Substitutions in a Minibinder Against a Uma2 Family Endonuclease

The target was a Uma2 family endonuclease from Methylobacter; the sequence shown may be only one domain of it. The binder was a helical minibinder of 64 residues.

Target sequence: MTKTANKQASYQDIIDLPENMVGEIINGRLEMRPKSATRYALASSSLGAELISSFQEDQDGAGGWWIIDEPVCHLDSHVLVPDLVGWRRQRMPALPKTACFKTPPGWVCEILSPTTTRIDRIVKMPIYAELGINYLWLIDPVLRTLEAYELHDGRWLLTGAHADNESIAIAPFAEHTFSLTDLWE

Starting binder sequence: MRFEDLSPKAQEALRRRARLIKDLVKRDPEAREALRLIYGNRSPLASFFKDEEELRAFFDRIFS

Here is the predicted structure of the unmutated complex.
Amino acid sequence: MTKTANKQASYQDIIDLPENMVGEIINGRLEMRPKSATRYALASSSLGAELISSFQEDQDGAGGWWIIDEPVCHLDSHVLVPDLVGWRRQRMPALPKTACFKTPPGWVCEILSPTTTRIDRIVKMPIYAELGINYLWLIDPVLRTLEAYELHDGRWLLTGAHADNESIAIAPFAEHTFSLTDLWE
Amino acid sequence: MRFEDLSPKAQEALRRRARLIKDLVKRDPEAREALRLIYGNRSPLASFFKDEEELRAFFDRIFS
């Protein structure tokens, strides 16, 4: 029986994908999904706009945030493309000129769908914890829910669970209250 | 799916998002090239436009 070394997926494999696909490299394997449907675009665009409006600039002397849609993050051996990602500007003072993000973010948000929720919850959440990402939001546009997690001693603590049209002010963006109304149709 | 196929609410969300990106480029000219790469050729917004000409015109107004 011959042993064959399997080639680990590379960033070139992501580049070679059709434009209608999003690619990631997770634990050395190429993972692919089609680009999001309308309801997921609404949730991500509305949330991104809200967070940029309120938090991208320095508001309390703490420094602002970079809030980026679907950045390509090269972290350890993974190439990850979360739906929305936040970095404090103190930790990443300038955006990378290559648009290749190698600084671990402080906040990650995944917009769940029936085809991605298993990977997001079972595979990516543990990886985000190992990478030391302090805040994770999971948003389900079908259920109209938001779950907020904070990393404590390598484990995810559920710190908020919200739904429908609630007004929220939750970490790391607790300085301003905003309504979930605009995330849904 | 094209931009015109989105609900009015989704269209407005994308327009608001694009305006905020444009404002960021105006306030931080050194971030312009990085933002162009992030939101340009492989932008998540690309799937919502009629064709490449419409997409290019939209981003040219933002990143010109």

The site on the target combined three surfaces. One was a helix running from T38 through A41, S45, A49 and E50 to I52, F55 and Q56. Beside it lay a strand with W66, I68 and D69, and beyond that a loop from L95 to F101. Acidic residues (E19, E50, D69, E70, D182) were scattered among the greasy ones. In the starting design, binder helix 1 lay along the target helix: K9 met D182, R16 paired with E50, and R17 paired with D69. Binder helix 2 placed A34, L35, L37 and I38 against the target's L95, A99 and F101.

Structures and outcomes alike were computed, not measured at the bench. Each mutant was built from the best design so far and compared with it.

Mutant 1. L20->G/P44->V/S47->R was evaluated for its effect on binding to the target, and the predicted call was favorable. L20, in helix 1, had packed against the target's A49 and I52; G20 only grazed I52 and Q56, and neighboring R17 lost its contact with I52. V44 kept P44's contact with E70 but not the one with D69. R47 lay against K35, another positive charge. These contacts did not explain the gain. All three substitutions were carried forward.

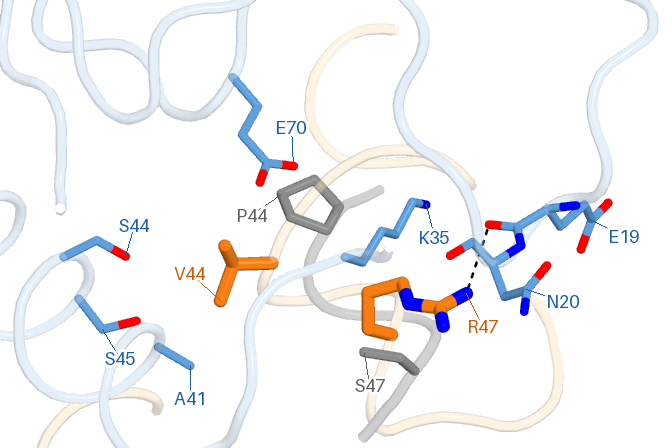
P44->V and S47->R in helix 3 of the binder, with target residues including K35, D69's neighbor E70 and A41; old side chains are gray, new ones orange and the target's residues blue. Dashes in these pictures mark polar contacts in a single prediction; the description keeps to bonds found in a majority of the models.

Mutant 2. With S7->V/A10->S/R16->Y/S43->R, the predicted affinity of the binder for the target fell sharply. In the best design so far, S7 hydrogen-bonded to the target's E185, R16 formed a salt bridge with E50 and packed on A49, and A10 and S43 made only light contacts. The mutant had no reliably modelled placement on the target, so its new contacts could not be read. One plausible factor was that tyrosine has no positive charge to offer E50. The best design so far was kept.

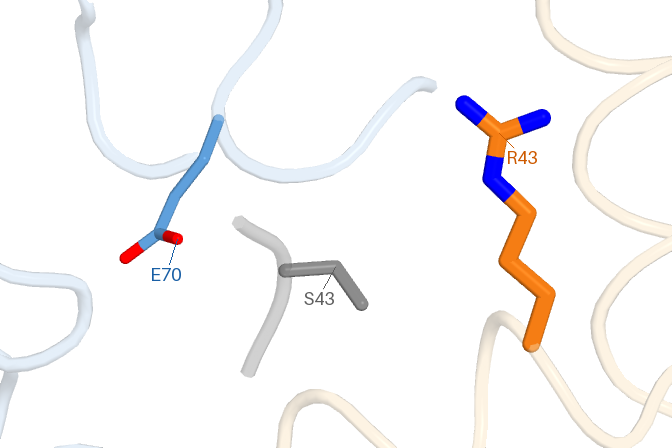
S43->R near target residue E70, with the variant laid onto the earlier design's pose.

Mutant 3. The A10->M/L37->W/R42->I variant's predicted binding to the target fell far below that of the best design so far. M10 gained packing on T38, A41 and L42, and W37 kept L37's contact with A99. At position 42, however, the arginine side chain had hydrogen-bonded to the backbone of the target's M21, whereas I42 only brushed E70, P71, V72 and A99. An isoleucine side chain cannot hydrogen-bond, which may have contributed. None of the three was kept.

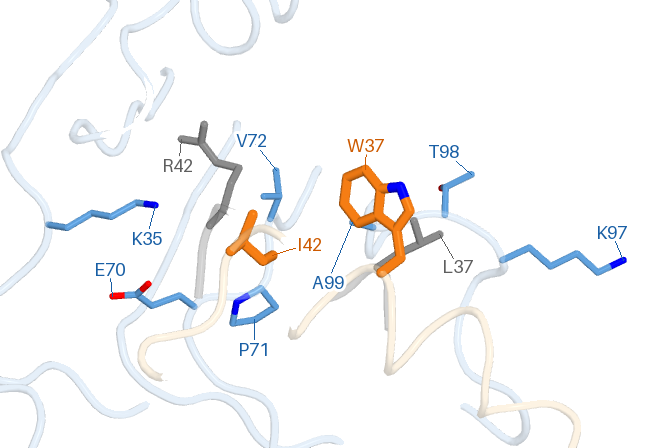
L37->W and R42->I, with target residues including E70, V72 and A99.

Mutant 4. R17->E/E30->S/R47->Y was evaluated for its effect on binding to the target, and the predicted call was strongly unfavorable. R17, in the middle of helix 1, had bridged to D69, hydrogen-bonded to the backbone of I67 and packed on S45, G48 and A49. E30 sat loosely near K97, and R47 lay on K35. No dependable pose emerged for the mutant. Glutamate at 17 would set a negative charge where arginine had met the negative D69, a likely source of repulsion. The substitutions were dropped.

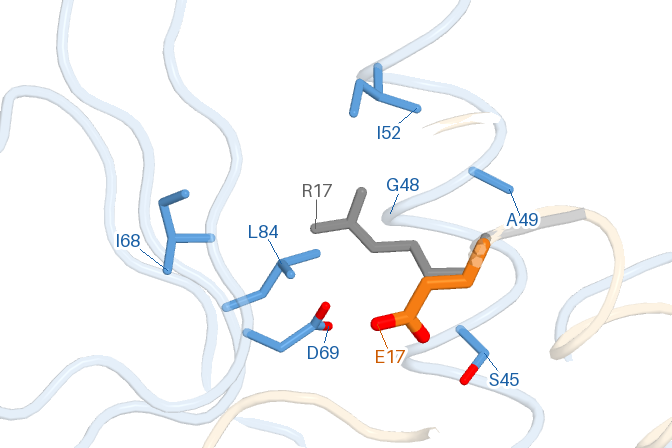
R17->E beside target residues S45, A49 and D69, with the variant laid onto the earlier design's pose.

Mutant 5. With A10->V/G20->D/L35->M, the predicted affinity of the binder for the target dropped by a wide margin. Before the change, A10 lightly touched T38, L42 and E185, G20 sat close to I52 and Q56, and L35 packed on L95. Afterward the model could not settle on how the binder docked. Aspartate at 20 would bring a charge close to greasy I52, which may have hurt, but the three changes cannot be separated. The best design so far stood.

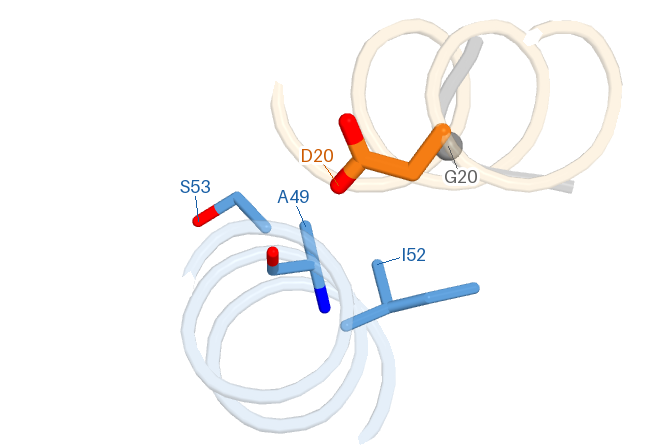
G20->D near target residues A49, I52 and S53, with the variant laid onto the earlier design's pose.

Mutant 6. The R17->Q/L24->E/A34->I/V44->Y variant's predicted binding to the target underperformed the best design so far. Q17 hydrogen-bonded to S45 and packed on A49, but gave up the arginine's salt bridge with D69. E24 touched Q56 and W66 and bridged to R89, while D28 lost its own bridge to R89. I34 spread from L95 onto P96 and K97. Y44 packed on A41 and D69 and hydrogen-bonded to S45, and A31 left W66. With so many contacts gained, the contacts did not clearly explain the decline. None was kept.

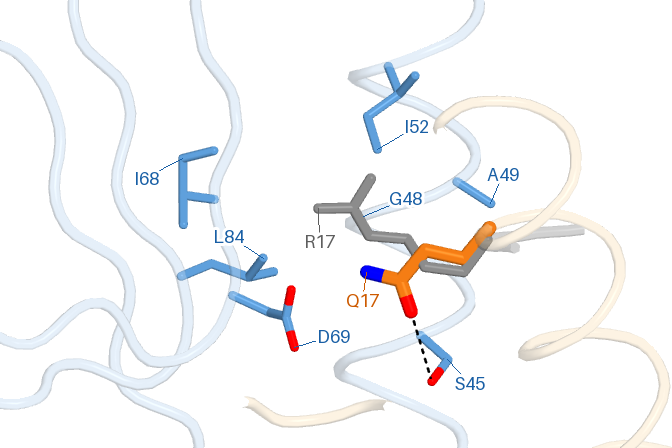
R17->Q in helix 1 of the binder, with target residues including S45, A49 and D69.

Mutant 7. L6->Y/K9->Y/R17->G/L24->G was evaluated for its effect on binding to the target, and the predicted call was heavily unfavorable. L6 had packed on T38; K9 had touched D182 and hydrogen-bonded to the backbone of T181 and W184; R17 had held D69; L24 had packed on W66. The mutant's position on the target could not be modelled with confidence. Glycine has no side chain to replace what R17 and L24 supplied, a probable part of the loss. The earlier residues stayed.

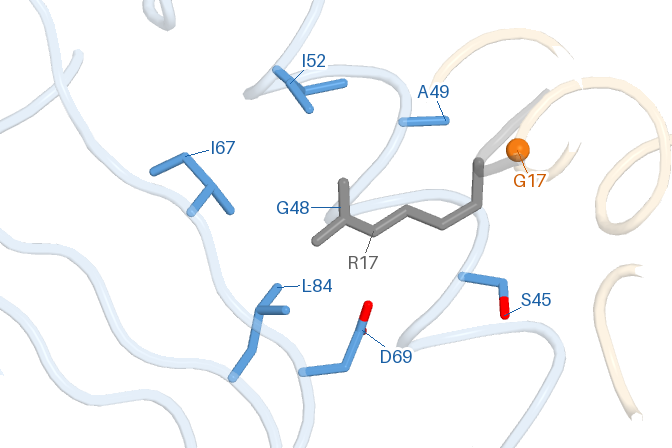
R17->G beside target residues S45, A49, I67 and D69, with the variant laid onto the earlier design's pose.

Mutant 8. With M1->Y/L35->W/R42->K, the predicted affinity of the binder for the target fell steeply. Y1 only skimmed T38, on which M1 had packed. W35 kept L95 and added I68. K42 lay near I14, L17, P18, M21 and E70 but lost the hydrogen bond to M21's backbone, and D28 lost its salt bridge with R89. Lysine retains arginine's positive charge, so charge alone was perhaps not enough at 42. The best design so far was unchanged.

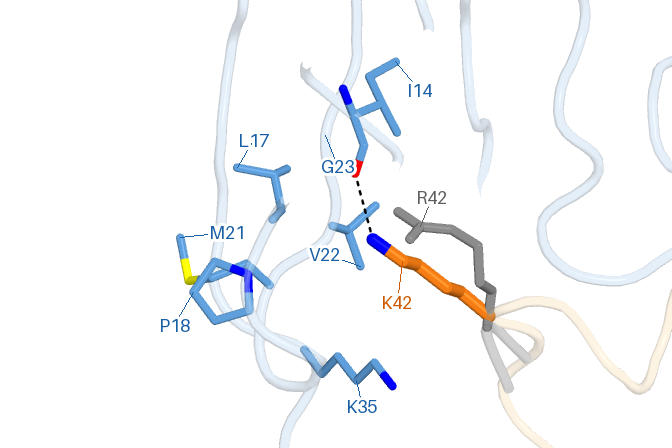
R42->K in a binder loop, with target residues including I14, L17, P18 and M21.

Mutant 9. The L6->I/I21->M/A34->V/I38->V variant's predicted binding to the target came out weaker than that of the best design so far. I6 still packed on T38, V34 still packed on L95, and M21, like I21, made only slight contact with I52. The visible change was at 38 in helix 2: I38 had packed on I68, A99 and F101, and V38 kept only the last two. Valine is smaller than isoleucine, which may account for the lost contact. All four substitutions were set aside.

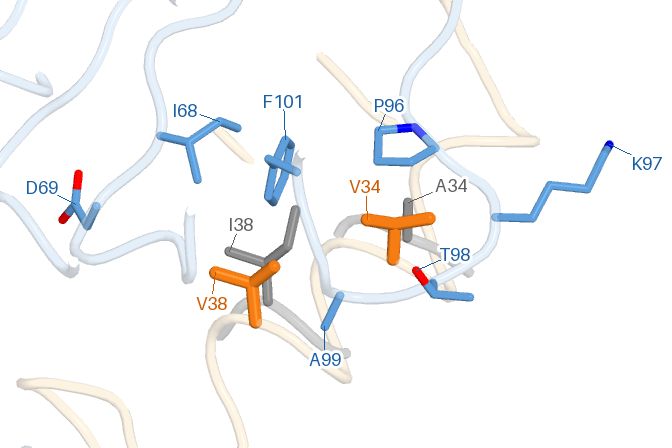
I38->V and A34->V in helix 2 of the binder, with target residues including I68, A99 and F101.

Mutant 10. K9->S/L37->K/R42->T was evaluated for its effect on binding to the target, and the predicted call was unfavorable by a large margin. K9 had hydrogen-bonded to the backbone of T181 and W184 and packed on D182; L37 had packed on A99; R42 had hydrogen-bonded to M21's backbone. The model offered no trustworthy arrangement for the mutant. Lysine at 37 would place a charge against nonpolar A99, one possible cost among the three. Nothing was carried forward.

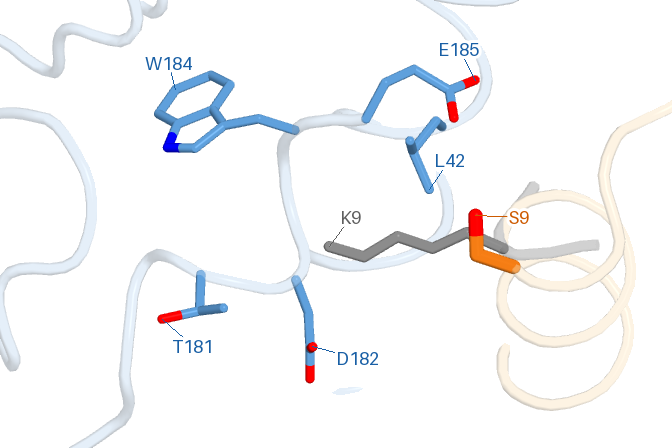
K9->S near target residues T181, D182 and W184, with the variant laid onto the earlier design's pose.

Mutant 11. With A10->L/R17->Q/L24->V/D28->F, the predicted affinity of the binder for the target rose. L10 packed on T38, A41 and L42, which A10 had scarcely reached. Q17 traded the salt bridge with D69 for hydrogen bonds to D69 and S45. V24 packed on Q56 and W66, and its backbone hydrogen-bonded to Q56. F28 gave up D28's salt bridge with R89 but packed on both R89 and W66. The added nonpolar surface at 10 and 28 probably helped, though nothing here isolates it. All four became part of the best design so far.

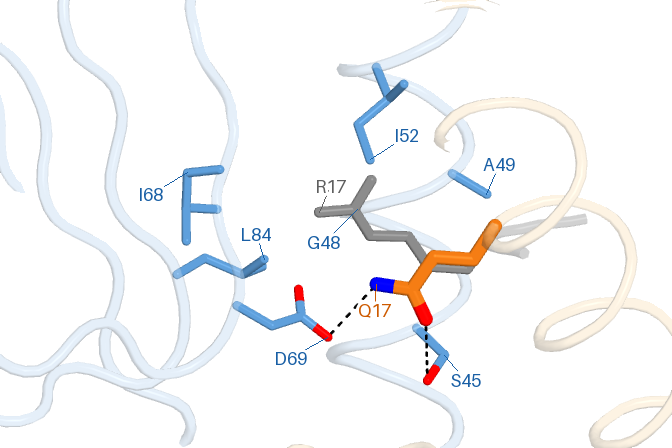
R17->Q in helix 1 of the binder, with target residues including S45, A49 and D69.

Mutant 12. The L6->I/F28->Q/L35->A variant's predicted binding to the target fell well short of the best design so far. I6 lost even the light touch L6 had on T38. Q28 hydrogen-bonded to R89 but left W66, and A35 barely reached L95. L10 also lost A41, and Q17 lost its hydrogen bond to D69. I38 gained L95, and V44's backbone gained a hydrogen bond to D69. The smaller nonpolar surface at 28 and 35 was a likely contributor. The substitutions were rejected.

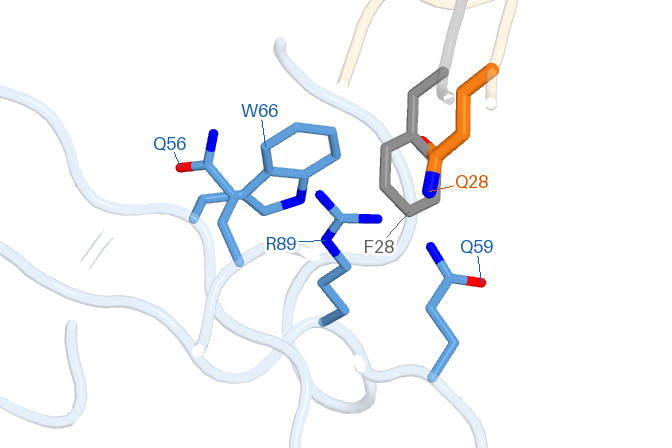
F28->Q in a binder loop, with target residues Q56, Q59, W66 and R89.

Mutant 13. D23->E/L45->M/A57->E was evaluated for its effect on binding to the target, and the predicted call was neutral. E23 packed on F55, where D23 had only brushed Q56, while Q17 lost its hydrogen bond to S45. Positions 45 and 57 had no lasting contact with the target before or after, so little effect from them would be expected. The best design so far was left as it was, with D23, L45 and A57.

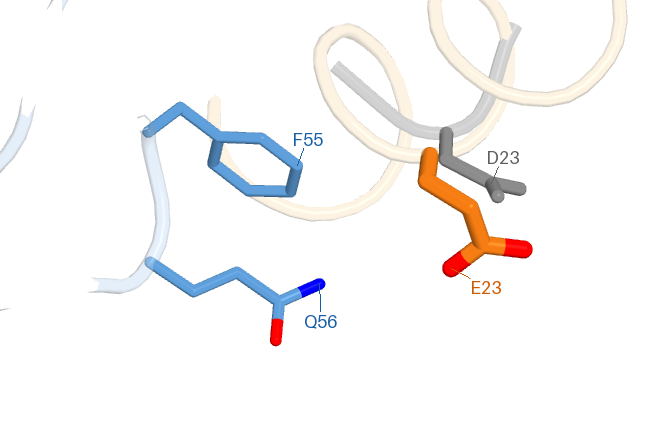
D23->E in helix 1 of the binder, with target residues F55 and Q56.

Mutant 14. With L14->I/D23->E/E52->R, the predicted affinity of the binder for the target increased. I14 touched S45 as faintly as L14 had, and E23 made no lasting contact. At 52, in helix 4, glutamate had made no steady contact; R52 formed a salt bridge with E19, though it also sat near positive K35. V24 and R27 gained packing on F55, while Q17 exchanged S45 for G48. Opposite charges at 52 and E19 offer the simplest explanation, but the three changes came together. All were carried forward.

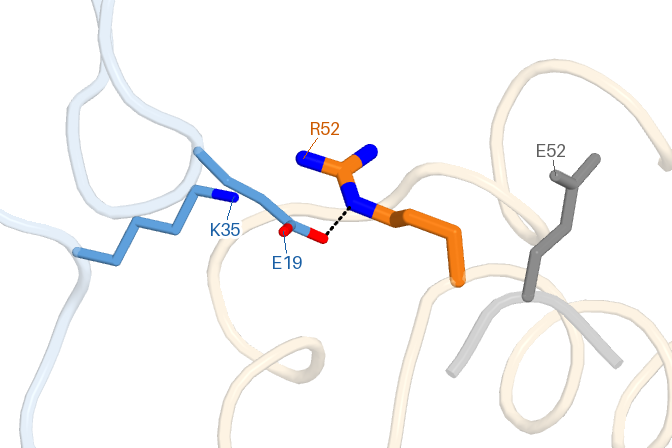
E52->R in helix 4 of the binder, with target residues E19 and K35.

Mutant 15. The A13->G/F28->N/L45->F variant's predicted binding to the target was far poorer than that of the best design so far. G13 only grazed S45 and S46, on which A13 had packed. N28 hydrogen-bonded to E57 and R89 and stayed on W66, but lost F55. F45 remained at the edge, near S45. V24 moved to Q56, leaving I52, F55 and W66. Asparagine is smaller and more polar than phenylalanine, a poorer match for the aromatic F55. The earlier residues were retained.

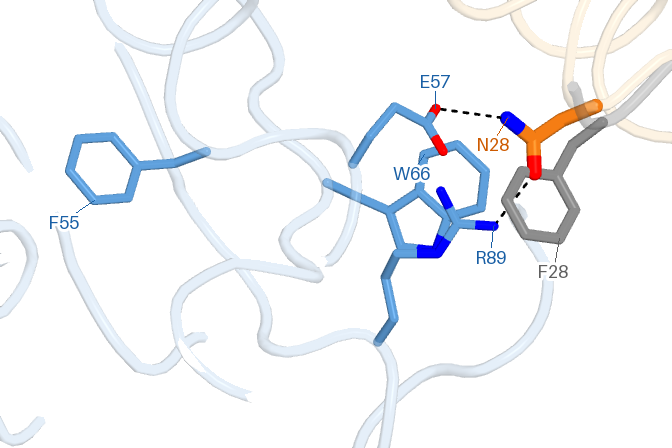
F28->N in a binder loop, with target residues F55, E57, W66 and R89.

Mutant 16. K9->F/A34->W/S43->W was evaluated for its effect on binding to the target, and the predicted call was markedly unfavorable. F9 lost K9's hydrogen bonds to the backbone of T181 and W184 and its packing on D182. W34 spread over W66, I68, L95, P96 and F101, while L35 lost L95. W43 reached M21 and V22, but gave up K35 and the side-chain hydrogen bond to E70. Phenylalanine can neither hydrogen-bond through its side chain nor offer a charge to D182, which may have mattered. None was kept.

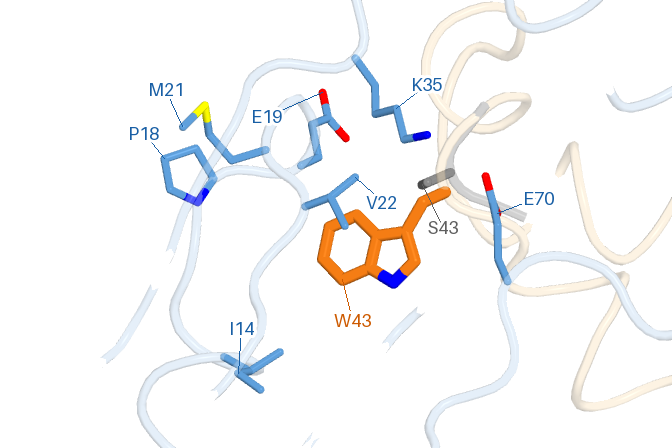
S43->W in helix 3 of the binder, with target residues including M21, V22, K35 and E70.

Mutant 17. With L10->F/A13->F/V44->W, the predicted affinity of the binder for the target fell greatly. L10 had packed on T38, A41 and L42, A13 on S45 and S46, and V44 on S36, A41 and E70, with its backbone hydrogen-bonded to E70. No stable docking could be modelled, so the new contacts are unknown. All three replacements were bulkier aromatics, perhaps too large for these close-packed spots. The best design so far remained in place.

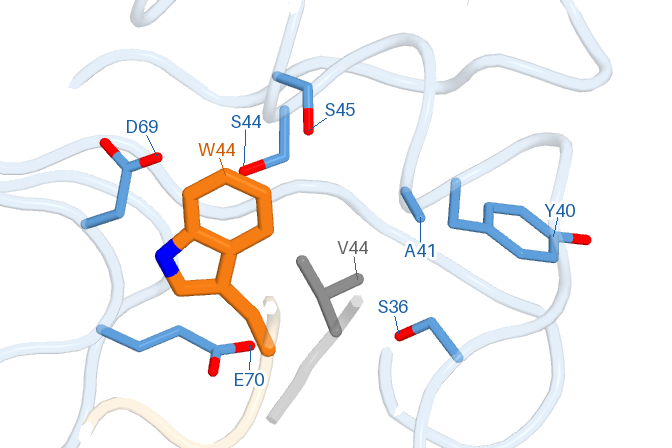
V44->W near target residues S36, A41 and E70, with the variant laid onto the earlier design's pose.

Mutant 18. The L10->A/E33->G/I38->V variant's predicted binding to the target was weaker than that of the best design so far. A10 held only L42, and V38 lost A99 while keeping I68 and F101. Position 33 touched nothing on the target either way. L6 regained T38 and S7 regained E185, but R27 and F28 both left F55. Trimming nonpolar side chains at 10 and 38 probably cost useful surface. The substitutions were not adopted.

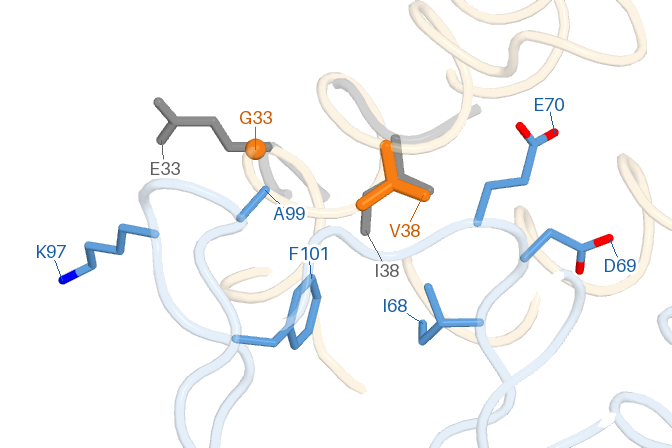
I38->V and E33->G in helix 2 of the binder, with target residues including I68, A99 and F101.

The overall best design was therefore mutant 14, which also carried the substitutions from mutants 1 and 11. Its predicted binding was far better than that of the starting design.

Final binder sequence: MRFEDLSPKLQEAIRRQARGIKEVVKRFPEAREALRLIYGNRSVLARFFKDREELRAFFDRIFS

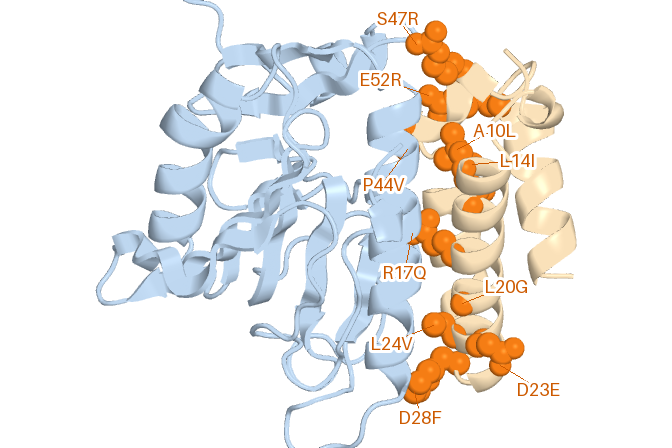
The whole final complex, with the target pale blue, the binder pale orange and the side chains that differ from the start shown as orange spheres.

What this target wants from a binder can be stated only as what the predictions favor, and cautiously, because substitutions always came in groups. Along helix 1, they favor lysine at 9, near D182 and the chain end; leucine at 10, against T38, A41 and L42; and arginine at 16, paired with E50. At 17, glutamine appeared in both a weaker mutant and a stronger one, so its value seems to depend on its neighbors; glutamate and glycine appeared only in poor ones. Glycine at 20 and valine at 24 were accepted.

Around W66 and F55, the predictions favor phenylalanine at 28; both polar replacements came in much weaker mutants. Against L95, A99 and F101, they favor keeping alanine at 34, leucine at 35 and 37, and isoleucine at 38. Near the acidic patch of D69 and E70, arginine at 42 and serine at 43 were never replaced without a predicted loss, and valine at 44 fared better than the larger aromatics tried. Arginine at 52 suits E19.

The things to avoid are negative charge facing D69, lost nonpolar surface near W66 and L95, and oversized side chains where the helices pack closely. More contacts did not guarantee a better prediction: several mutants gained packing and still fell behind.